# Antibody variants against a bacterial antibiotic biosynthesis monooxygenase

Target monooxygenase: MISVVATITAREGGLPELLEHINDNLPSVRAEHGCIEYLPMVDAESGMAAQVNDSNVVIMLEKWETMEALHDHAIAPHMLDYREKVKDIVQSVSLKVLEPA

Starting antibody Fv: VH: QVQLQQSGPRLVRPSQTLSLTCAISGDSITAARAFYSWIRQSPSRGLEWLGRTLYNEDWYNDYAVSVKSRITVNPDTSRNQFTLQLNSVTPEDTALYYCARDKFSYDLDKITMSFYWGQGTLVTVSS VL: QSALTQPASVSGSPGQSITISCTGTSSDAEYFGSVNWYQQHPDKAPKVLLYEVSMRPSGVSSRFSGSKSGNTASLTISGLQAEDQADYHCSSEGFPELYVFGGGTKLTVL

Co-folded model of the target and the binder:
Amino acid sequence: MISVVATITAREGGLPELLEHINDNLPSVRAEHGCIEYLPMVDAESGMAAQVNDSNVVIMLEKWETMEALHDHAIAPHMLDYREKVKDIVQSVSLKVLEPA
Amino acid sequence: QVQLQQSGPRLVRPSQTLSLTCAISGDSITAARAFYSWIRQSPSRGLEWLGRTLYNEDWYNDYAVSVKSRITVNPDTSRNQFTLQLNSVTPEDTALYYCARDKFSYDLDKITMSFYWGQGTLVTVSS
Amino acid sequence: QSALTQPASVSGSPGQSITISCTGTSSDAEYFGSVNWYQQHPDKAPKVLLYEVSMRPSGVSSRFSGSKSGNTASLTISGLQAEDQADYHCSSEGFPELYVFGGGTKLTVL
């Protein structure tokens, strides 16, 4: 099992539009072979003093059965189409690809 | 075993289109999980990725922001090759141009990658 | 200025270990993606030494190793040999630019 944390930073004011594209793509991603979880997440109102907030960031929490499934996801037609649609919205993407300790 | 052979002109006039070809031998251009790129190298900018094409049920292209208005990468399955077309060239496009193939595969969940580069083609853009 | 910063040159003697750094830009919100290292001898195409920070393609000596910490990746060459004299480039895969290269490092073997 492979876990992924993707930190996606939108340009100023771009997060609502970015989330629209992410949400439109969710059914296609979740139908991929080996997709266990694929969850867009934003800051919650926690009241915890240590929380870091950024209103232009969406975090993708993902789980994939195998490294092959994750790599095939990156080049799936719906992902390639999605990337073209968001390229002027997304400022940066940071990935952590994780396995159980 | 896999080899990339480049061809194309060495001199191009400003405002014309630079066109280069990269022929692949030893494997199909539609092989799974293979990326085909053009990279150039100049003293002023160093190595610069220009674009790539990828086959997965259809051909998908990605281009560098600096050239995306002028570049096309065209695969040709019947000839097992891919081409670079760069429109409206200027002397700043003078560079050594490379084609490259990056392919990954899986063996018992282990990722293995292979990398191949063409021999390079020095293209001069000048009057 | 290149998005990835490398020292312009490094030098070492045969048998020594040397390290070449590759650091993300001074704008610093930018994260390294997958990092590759390339060796380029004069008049030759670049050759991939390492991909995904530390993975070696078939046929690359275990004298070449890589690591990454924070915004800096490192290539280490152990047991330096005369044929290691070359230019070394790093690259990072990211977004919005799919691939960016460092400015290159000239290694001289004394």
């Amino acid at each position: 099992m492979i876990s992924v944390v993707a930190t996606i930073t939108a340009r100023e004011g771009g997060l609502p539009e970015l989330l629209e594209h992410i949400n439109d793509n969710l059914p296609s991603v979740r139908a991929e072979h080996g997709c266990i979880e694929y969850l867009p997440m934003v800051d919650a109102e926690s009241g915890m003093a240590a929380q870091v907030n950024d209103s232009n960031v969406v975090i993708m929490l993902e789980k994939w059965e195998t490294m092959e499934a994750l790599h095939d996801h990156a080049i799936a037609p719906h992902m390639l189409d999605y990337r073209e649609k968001v390229k002027d919205i997304v400022q940066s993407v940071s990935l952590k690809v994780l396995e159980p300790a | 075993q896999v080899q990339l052979q480049q061809s194309g002109p060495r001199l191009v006039r400003p405002s014309q289109t630079l066109s280069l070809t990269c022929a692949i031998s030893g494997d199909s251009i539609t092989a799974a999980r293979a990326f085909y790129s053009w990279i150039r190298q100049s003293p002023s900018r160093g190595l610069e990725w220009l674009g790539r094409t990828l086959y997965n049920e259809d051909w998908y292209n990605d281009y560098a922001v600096s050239v995306k208005s002028r570049i096309t990468v065209n695969p040709d399955t019947s000839r097992n090759q891919f081409t670079l077309q760069l429109n409206s060239v200027t002397p700043e496009d003078t560079a050594l141009y490379y084609c490259a193939r990056d392919k990954f595969s899986y063996d018992l969940d282990k990722i293995t990658m292979s990398f191949y580069w063409g021999q390079g083609t020095l293209v001069t853009v000048s009057s | 200025q290149s998005a990835l910063t490398q020292p312009a040159s490094v030098s070492g003697s045969p048998g020594q270990s040397i390290t070449i750094s590759c650091t993300g830009t001074s704008s610093d919100a930018e994260y390294f993606g997958s990092v590759n290292w390339y060796q380029q001898h004069p008049d030759k195409a670049p050759k991939v030494l390492l991909y995904e920070v530390s993975m070696r393609p078939s046929g690359v000596s275990s004298r070449f190793s890589g690591s990454k910490s924070g915004n800096t990746a490192s290539l280490t060459i152990s047991g330096l040999q005369a044929e290691d004299q070359a230019d070394y480039h790093c690259s990072s895969e990211g977004f919005p630019e799919l691939y960016v290269f460092g400015g290159g490092t000239k290694l001289t073997v004394l």

The site covered a largely helical stretch of the target, from Met67 to Asp88, and continued through Val90 into a strand reaching Leu95. It mixed nonpolar residues such as Ile75, Pro77 and Leu80 with the ring of His71 and the charges of Glu68, Asp72, Asp81 and Arg83.

Antibody residues are marked heavy or light and numbered sequentially along each chain; unmarked residues belong to the target. All structures and effects on binding reported here were computed, and none was measured.

## The helical face and its edges

The first step changed heavy tyrosine 60 to phenylalanine in CDR-H2, where the tyrosine lay against Pro77 and Leu80. The variant outperformed the start in silico and became the running best. The new ring kept the same partners, which suggested that this nonpolar patch was better matched without the hydroxyl.

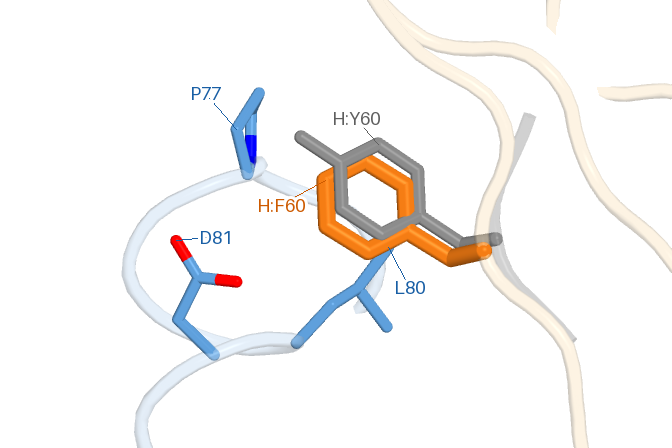
Heavy tyrosine 60 to phenylalanine beside Pro77, Leu80 and Asp81, with the old side chain gray, the new one orange and target residues blue. Dashes in these pictures mark polar contacts in a single prediction; the text follows the consensus of the predictions, so the two can differ.

The next step combined heavy phenylalanine 104 to tryptophan and heavy tyrosine 106 to phenylalanine in CDR-H3 with light glutamate 30 to tyrosine in CDR-L1. The old residues touched His71, Glu68 and, faintly, Ser92, respectively. By the model, this variant was far less likely to bind than the running best, and it was dropped. It could not be placed reliably on the target, so no contacts explained the loss and no single change could be blamed.

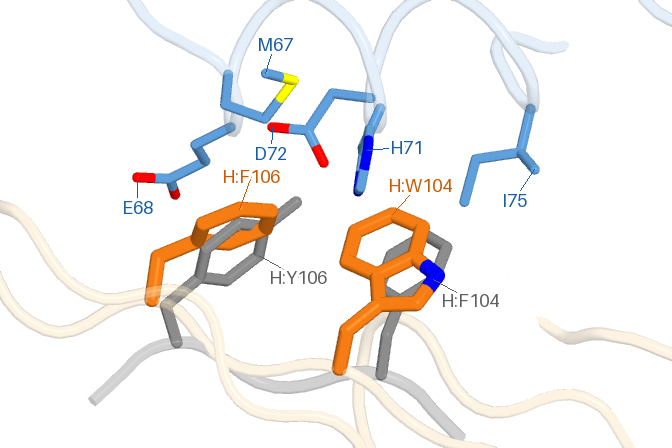
Heavy tyrosine 106 to phenylalanine and heavy phenylalanine 104 to tryptophan, near Glu68, His71 and Ile75.

In CDR-L3, light proline 96 to isoleucine replaced a residue with no consistent hold on the target. The result outperformed the running best in silico and was kept. Light Ile96 reached Val90, while neighboring light Phe95 gained contact with Val93. The branched side chain probably extended the nonpolar packing, and removing proline may also have let the loop adjust.

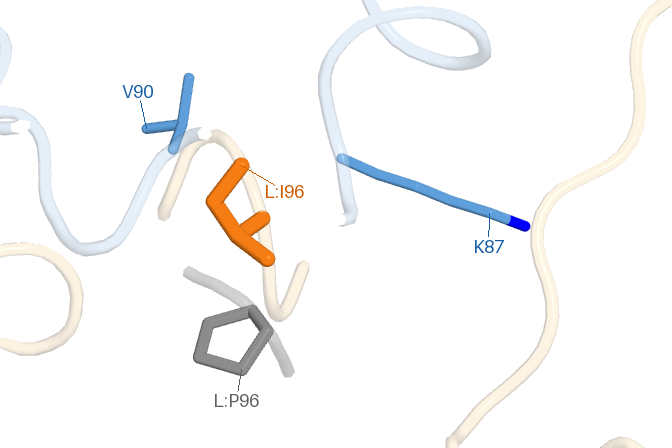
Light proline 96 to isoleucine, with Lys87 and Val90.

Heavy phenylalanine 104 to threonine exchanged a ring that rested on His71 for a small polar group. The model rated binding less likely, so the phenylalanine stayed. Threonine only grazed His71, and heavy Ile111 lost its contact there too. The side chain was probably too short to cover the histidine.

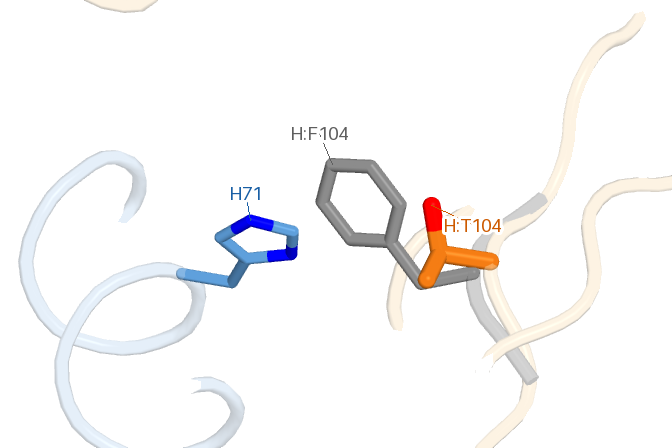
Heavy phenylalanine 104 to threonine, beside His71.

## CDR-H2 and the CDR-L1 rim

Heavy leucine 54 to asparagine altered a CDR-H2 residue that sat against Ile75. This variant underperformed the running best by a wide margin in silico and was discarded. Its bound position was too uncertain to read contacts from, though a polar amide would plausibly be costly to bury against a nonpolar surface.

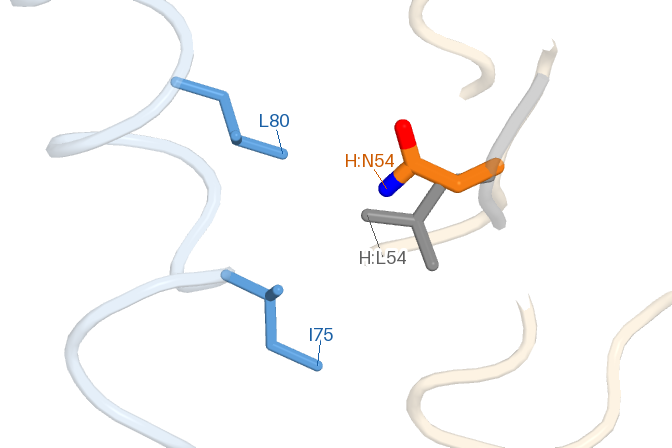
Heavy leucine 54 to asparagine near Ile75 and Leu80, with the variant laid onto the earlier design's pose.

Further along the loop, heavy aspartate 58 to arginine reversed the charge of a residue that had no regular partner on the target. By the model, the variant was more likely to bind, and it became the running best. Heavy Arg58 formed a salt bridge with Asp81, the likely benefit of a long, positive side chain here. Elsewhere, heavy Arg33 shifted its packing from Ile75 to Glu68, and heavy Phe104 lost contact with His71.

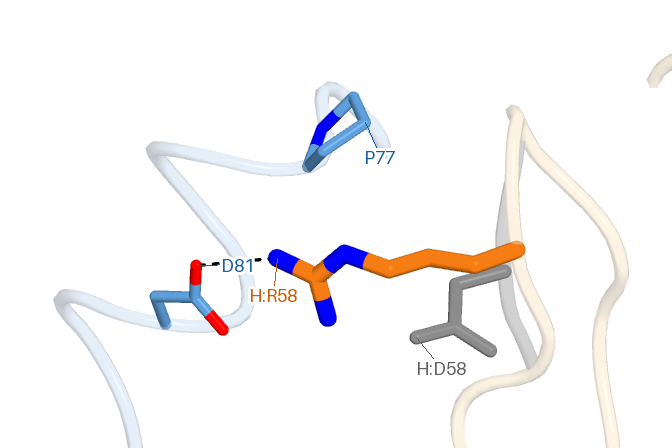
Heavy aspartate 58 to arginine, with Pro77 and Asp81.

One step joined heavy arginine 58 to asparagine, light alanine 29 to threonine and light glutamate 30 to histidine. The arginine had paired with Asp81, while light Glu30 lay against Ser92 and light Ala29 just reached it. The combination underperformed in silico and was not kept. Heavy Asn58 and light Thr29 held no lasting contacts, and light His30 only brushed Val93 and Leu95. The missing salt bridge was a plausible cause, although the light changes may have contributed.

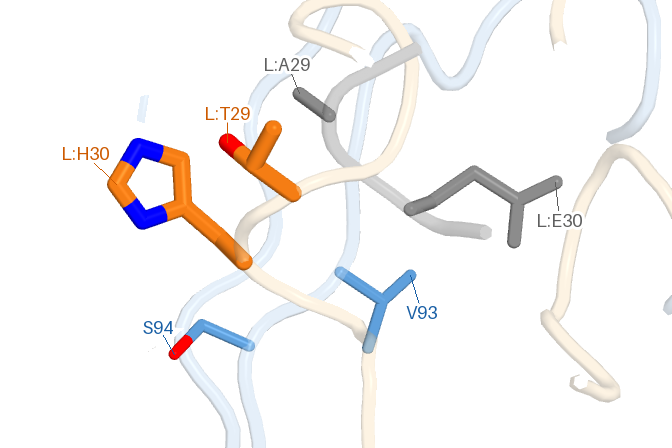
Light glutamate 30 to histidine and light alanine 29 to threonine near Val93 and Ser94, with the old binder laid onto the new pose.

Heavy asparagine 56 to tyrosine then came with heavy phenylalanine 60 to tyrosine and light glutamate 30 to serine. Heavy Asn56 had hydrogen-bonded to the Ile75 backbone and touched Pro77, heavy Phe60 had covered Pro77 and Leu80, and light Glu30 had met Ser92. Binding became far less likely, by the model, and the running best stood.

Heavy Tyr56 lay against Ala76 and Pro77 without the hydrogen bond, while heavy Tyr60 kept that position's partners. Light Ser30 fell out of contact, and heavy Glu57 left Pro77. The lost bond may have added to the cost of restoring the hydroxyl at heavy position 60, but the effects were not separated.

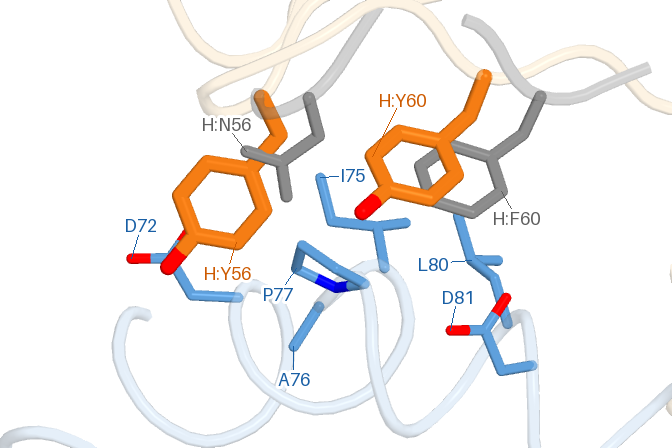
Heavy asparagine 56 to tyrosine and heavy phenylalanine 60 to tyrosine, around Ile75, Ala76, Pro77 and Leu80.

Heavy phenylalanine 60 to tryptophan enlarged the ring facing Pro77 and Leu80. It underperformed the running best in silico and was set aside. Tryptophan kept those partners and reached Asp81, and heavy Phe104 regained His71, so the contacts did not explain the decline. Taken with the tyrosine result, it suggested a preference for a compact ring without polar groups.

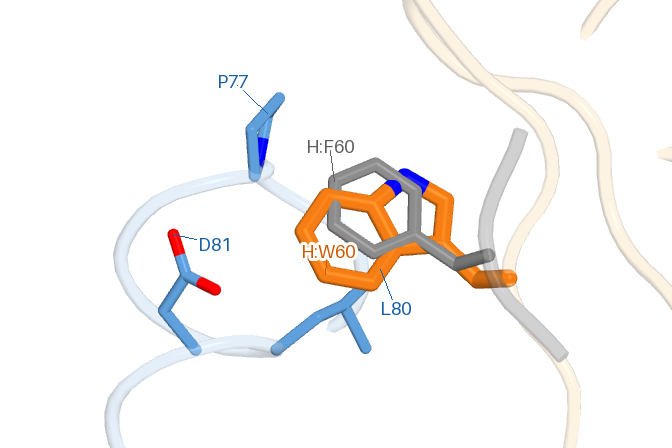
Heavy phenylalanine 60 to tryptophan, with Pro77, Leu80 and Asp81.

## Around His71, Ile75 and Arg83

In CDR-H3, heavy isoleucine 111 to phenylalanine replaced a side chain that leaned on His71. The variant performed about level with the running best in silico and was not adopted. The ring also met His71, and heavy Phe104 regained contact there. Either hydrophobic residue seemed adequate.

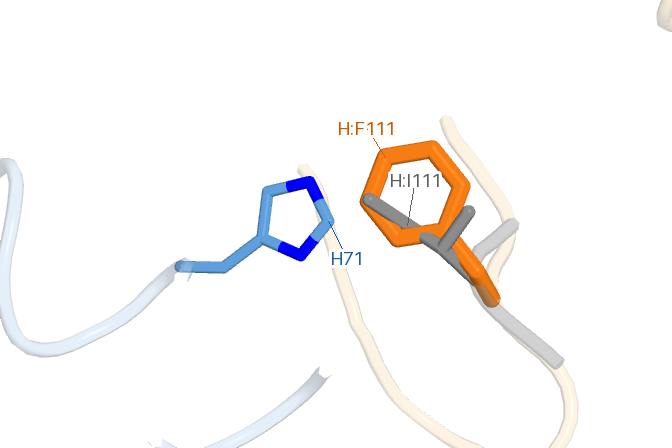
Heavy isoleucine 111 to phenylalanine, beside His71.

Light leucine 98 to valine shortened a CDR-L3 residue lying along Arg83. By the model, binding was about as likely as before, and leucine was retained. Valine scarcely reached Arg83, but the backbone of light Gly94 hydrogen-bonded to that arginine and light Tyr31 met Leu95. These gains may have offset the lost packing.

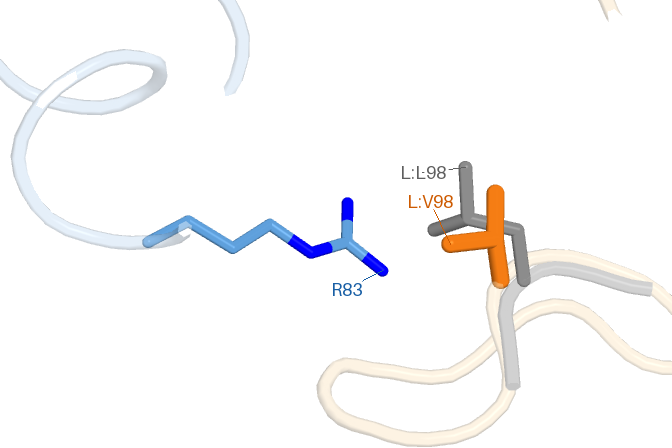
Light leucine 98 to valine, beside Arg83.

Heavy phenylalanine 35 to valine removed a CDR-H1 ring that touched Ile75. It made little difference in silico, leaving the running best unchanged. Valine made no sustained contact, and heavy Leu54 moved from Ile75 to Leu80. The ring appeared dispensable, perhaps because the nearby leucine could repack.

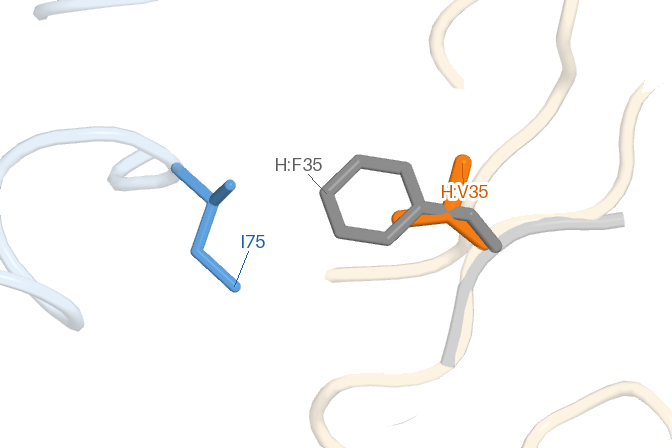
Heavy phenylalanine 35 to valine, beside Ile75.

Heavy isoleucine 111 to glutamine put an amide where the isoleucine had met His71. The model judged this variant less likely to bind, and it was dropped. Glutamine failed to hold the target, even though heavy Phe104 gained His71 and light Phe95 gained Tyr82. With isoleucine and phenylalanine about equal, the position seemed to need nonpolar character more than a particular shape.

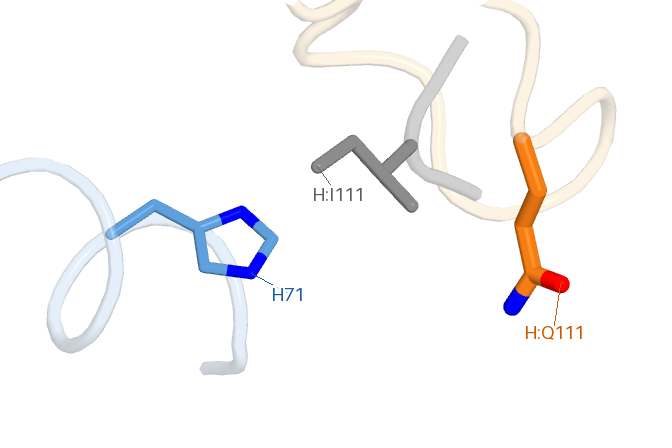
Heavy isoleucine 111 to glutamine, beside His71.

A step within CDR-H3 combined heavy leucine 108 to glycine, heavy isoleucine 111 to phenylalanine and heavy threonine 112 to serine. Of the old residues, only the isoleucine had consistently touched the target, at His71. The variant outperformed the running best in silico, and all three changes were carried forward.

Heavy Phe111 lay against His71, heavy Gly108 grazed Glu68, and heavy Ser112 stayed out of contact. Packing also appeared between heavy Leu54 and Leu80, heavy Phe104 and His71, and light Tyr31 and Leu95. Because the phenylalanine alone had been neutral, the gain seemed to require one or both smaller residues, which perhaps let the loop settle differently.

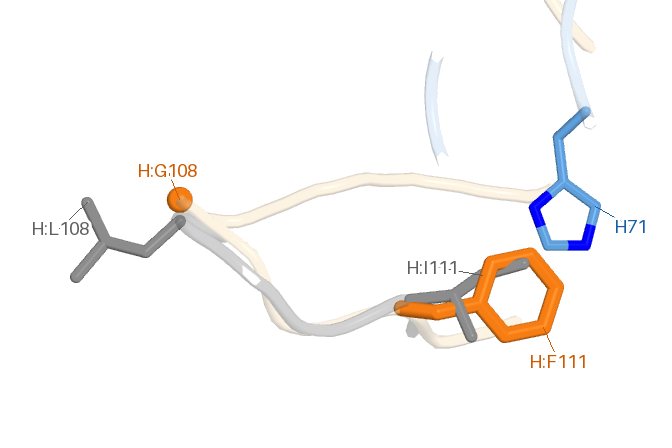
Heavy isoleucine 111 to phenylalanine and heavy leucine 108 to glycine, with His71.

Heavy tyrosine 106 to arginine replaced a ring that lay against Glu68 and His71 and hydrogen-bonded to the histidine. The variant was far less likely to bind, by the model, so tyrosine stayed. Arginine formed a salt bridge with Glu68, which heavy Phe111 now also touched, but it gave up His71. Heavy Leu54 lost Leu80, heavy Phe104 lost Ile75, and heavy Lys68 came near the like charge of Lys87. The new charge pair apparently could not replace the tyrosine's packing and hydrogen bond.

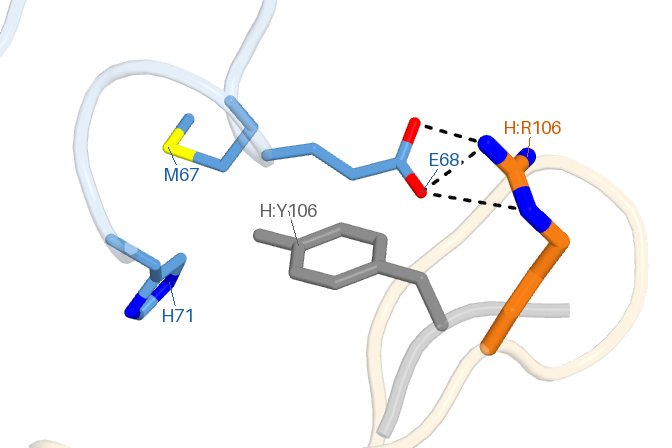
Heavy tyrosine 106 to arginine, with Met67, Glu68 and His71.

## The Pro77 and Leu80 patch

Heavy phenylalanine 60 to histidine was combined with heavy serine 114 to lysine in CDR-H3 and light tyrosine 99 to lysine in CDR-L3. The phenylalanine had covered Pro77 and Leu80, while the others had no stable target partners. This variant underperformed the running best in silico and was not kept.

Histidine touched the same patch, and neither lysine engaged the target. Heavy Leu54 lost Leu80, while light Ala29 gained Val93 and Ser94. A cost for the more polar ring would fit the tyrosine and tryptophan results, but the lysines could also have been responsible.

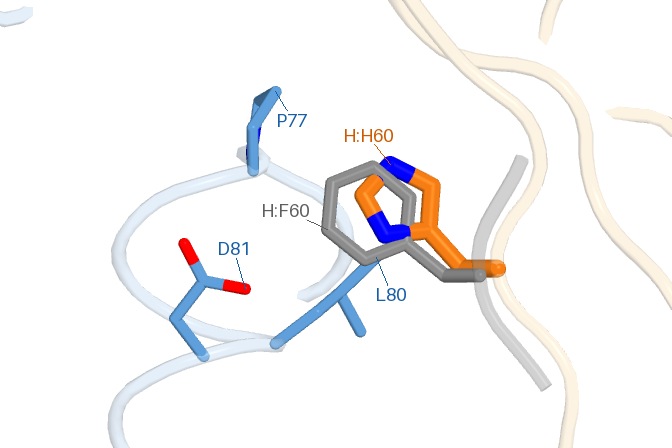
Heavy phenylalanine 60 to histidine, with Pro77, Leu80 and Asp81.

## The whole interface

The overall best carried heavy Arg58, Phe60, Gly108, Phe111 and Ser112, together with light Ile96. It far outperformed the start in silico, and its interface was predicted with confidence.

Its sequence: VH: QVQLQQSGPRLVRPSQTLSLTCAISGDSITAARAFYSWIRQSPSRGLEWLGRTLYNERWFNDYAVSVKSRITVNPDTSRNQFTLQLNSVTPEDTALYYCARDKFSYDGDKFSMSFYWGQGTLVTVSS VL: QSALTQPASVSGSPGQSITISCTGTSSDAEYFGSVNWYQQHPDKAPKVLLYEVSMRPSGVSSRFSGSKSGNTASLTISGLQAEDQADYHCSSEGFIELYVFGGGTKLTVL

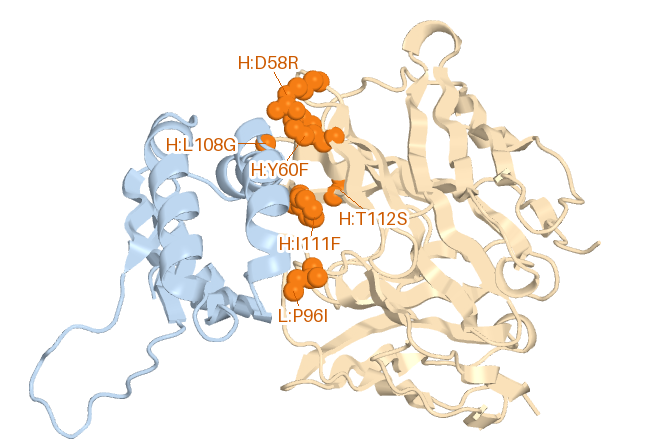
The final complex, with the target pale blue, the binder pale orange and side chains that differ from the start as orange spheres.

In CDR-H2, the predictions favored nonpolar cover for Pro77 and Leu80, with phenylalanine at heavy 60 and leucine at heavy 54. Beside these, they favored a long positive side chain at heavy 58 to reach Asp81. The best design also retained the hydrogen bond from heavy Asn56 to the Ile75 backbone, and salt bridges from heavy Arg33 to Glu68 and Asp72 and from heavy Asp62 to Arg83, though none was tested alone.

Around His71, the predictions favored phenylalanine at heavy 104, a hydrogen-bonding tyrosine at heavy 106 and a hydrophobic residue at heavy 111. Small residues at heavy 108 and 112 were supported only as part of a combined change. On the light side, the preferred isoleucine at light 96 ended up against Gln91, next to light Phe95, which spanned Arg83, Val86, Val90 and Val93.

By the model, the things to avoid were polar replacements at heavy 54, 104 and 111, larger or more polar rings at heavy 60, and trading the ring at heavy 106 for a charge, even one that formed a salt bridge.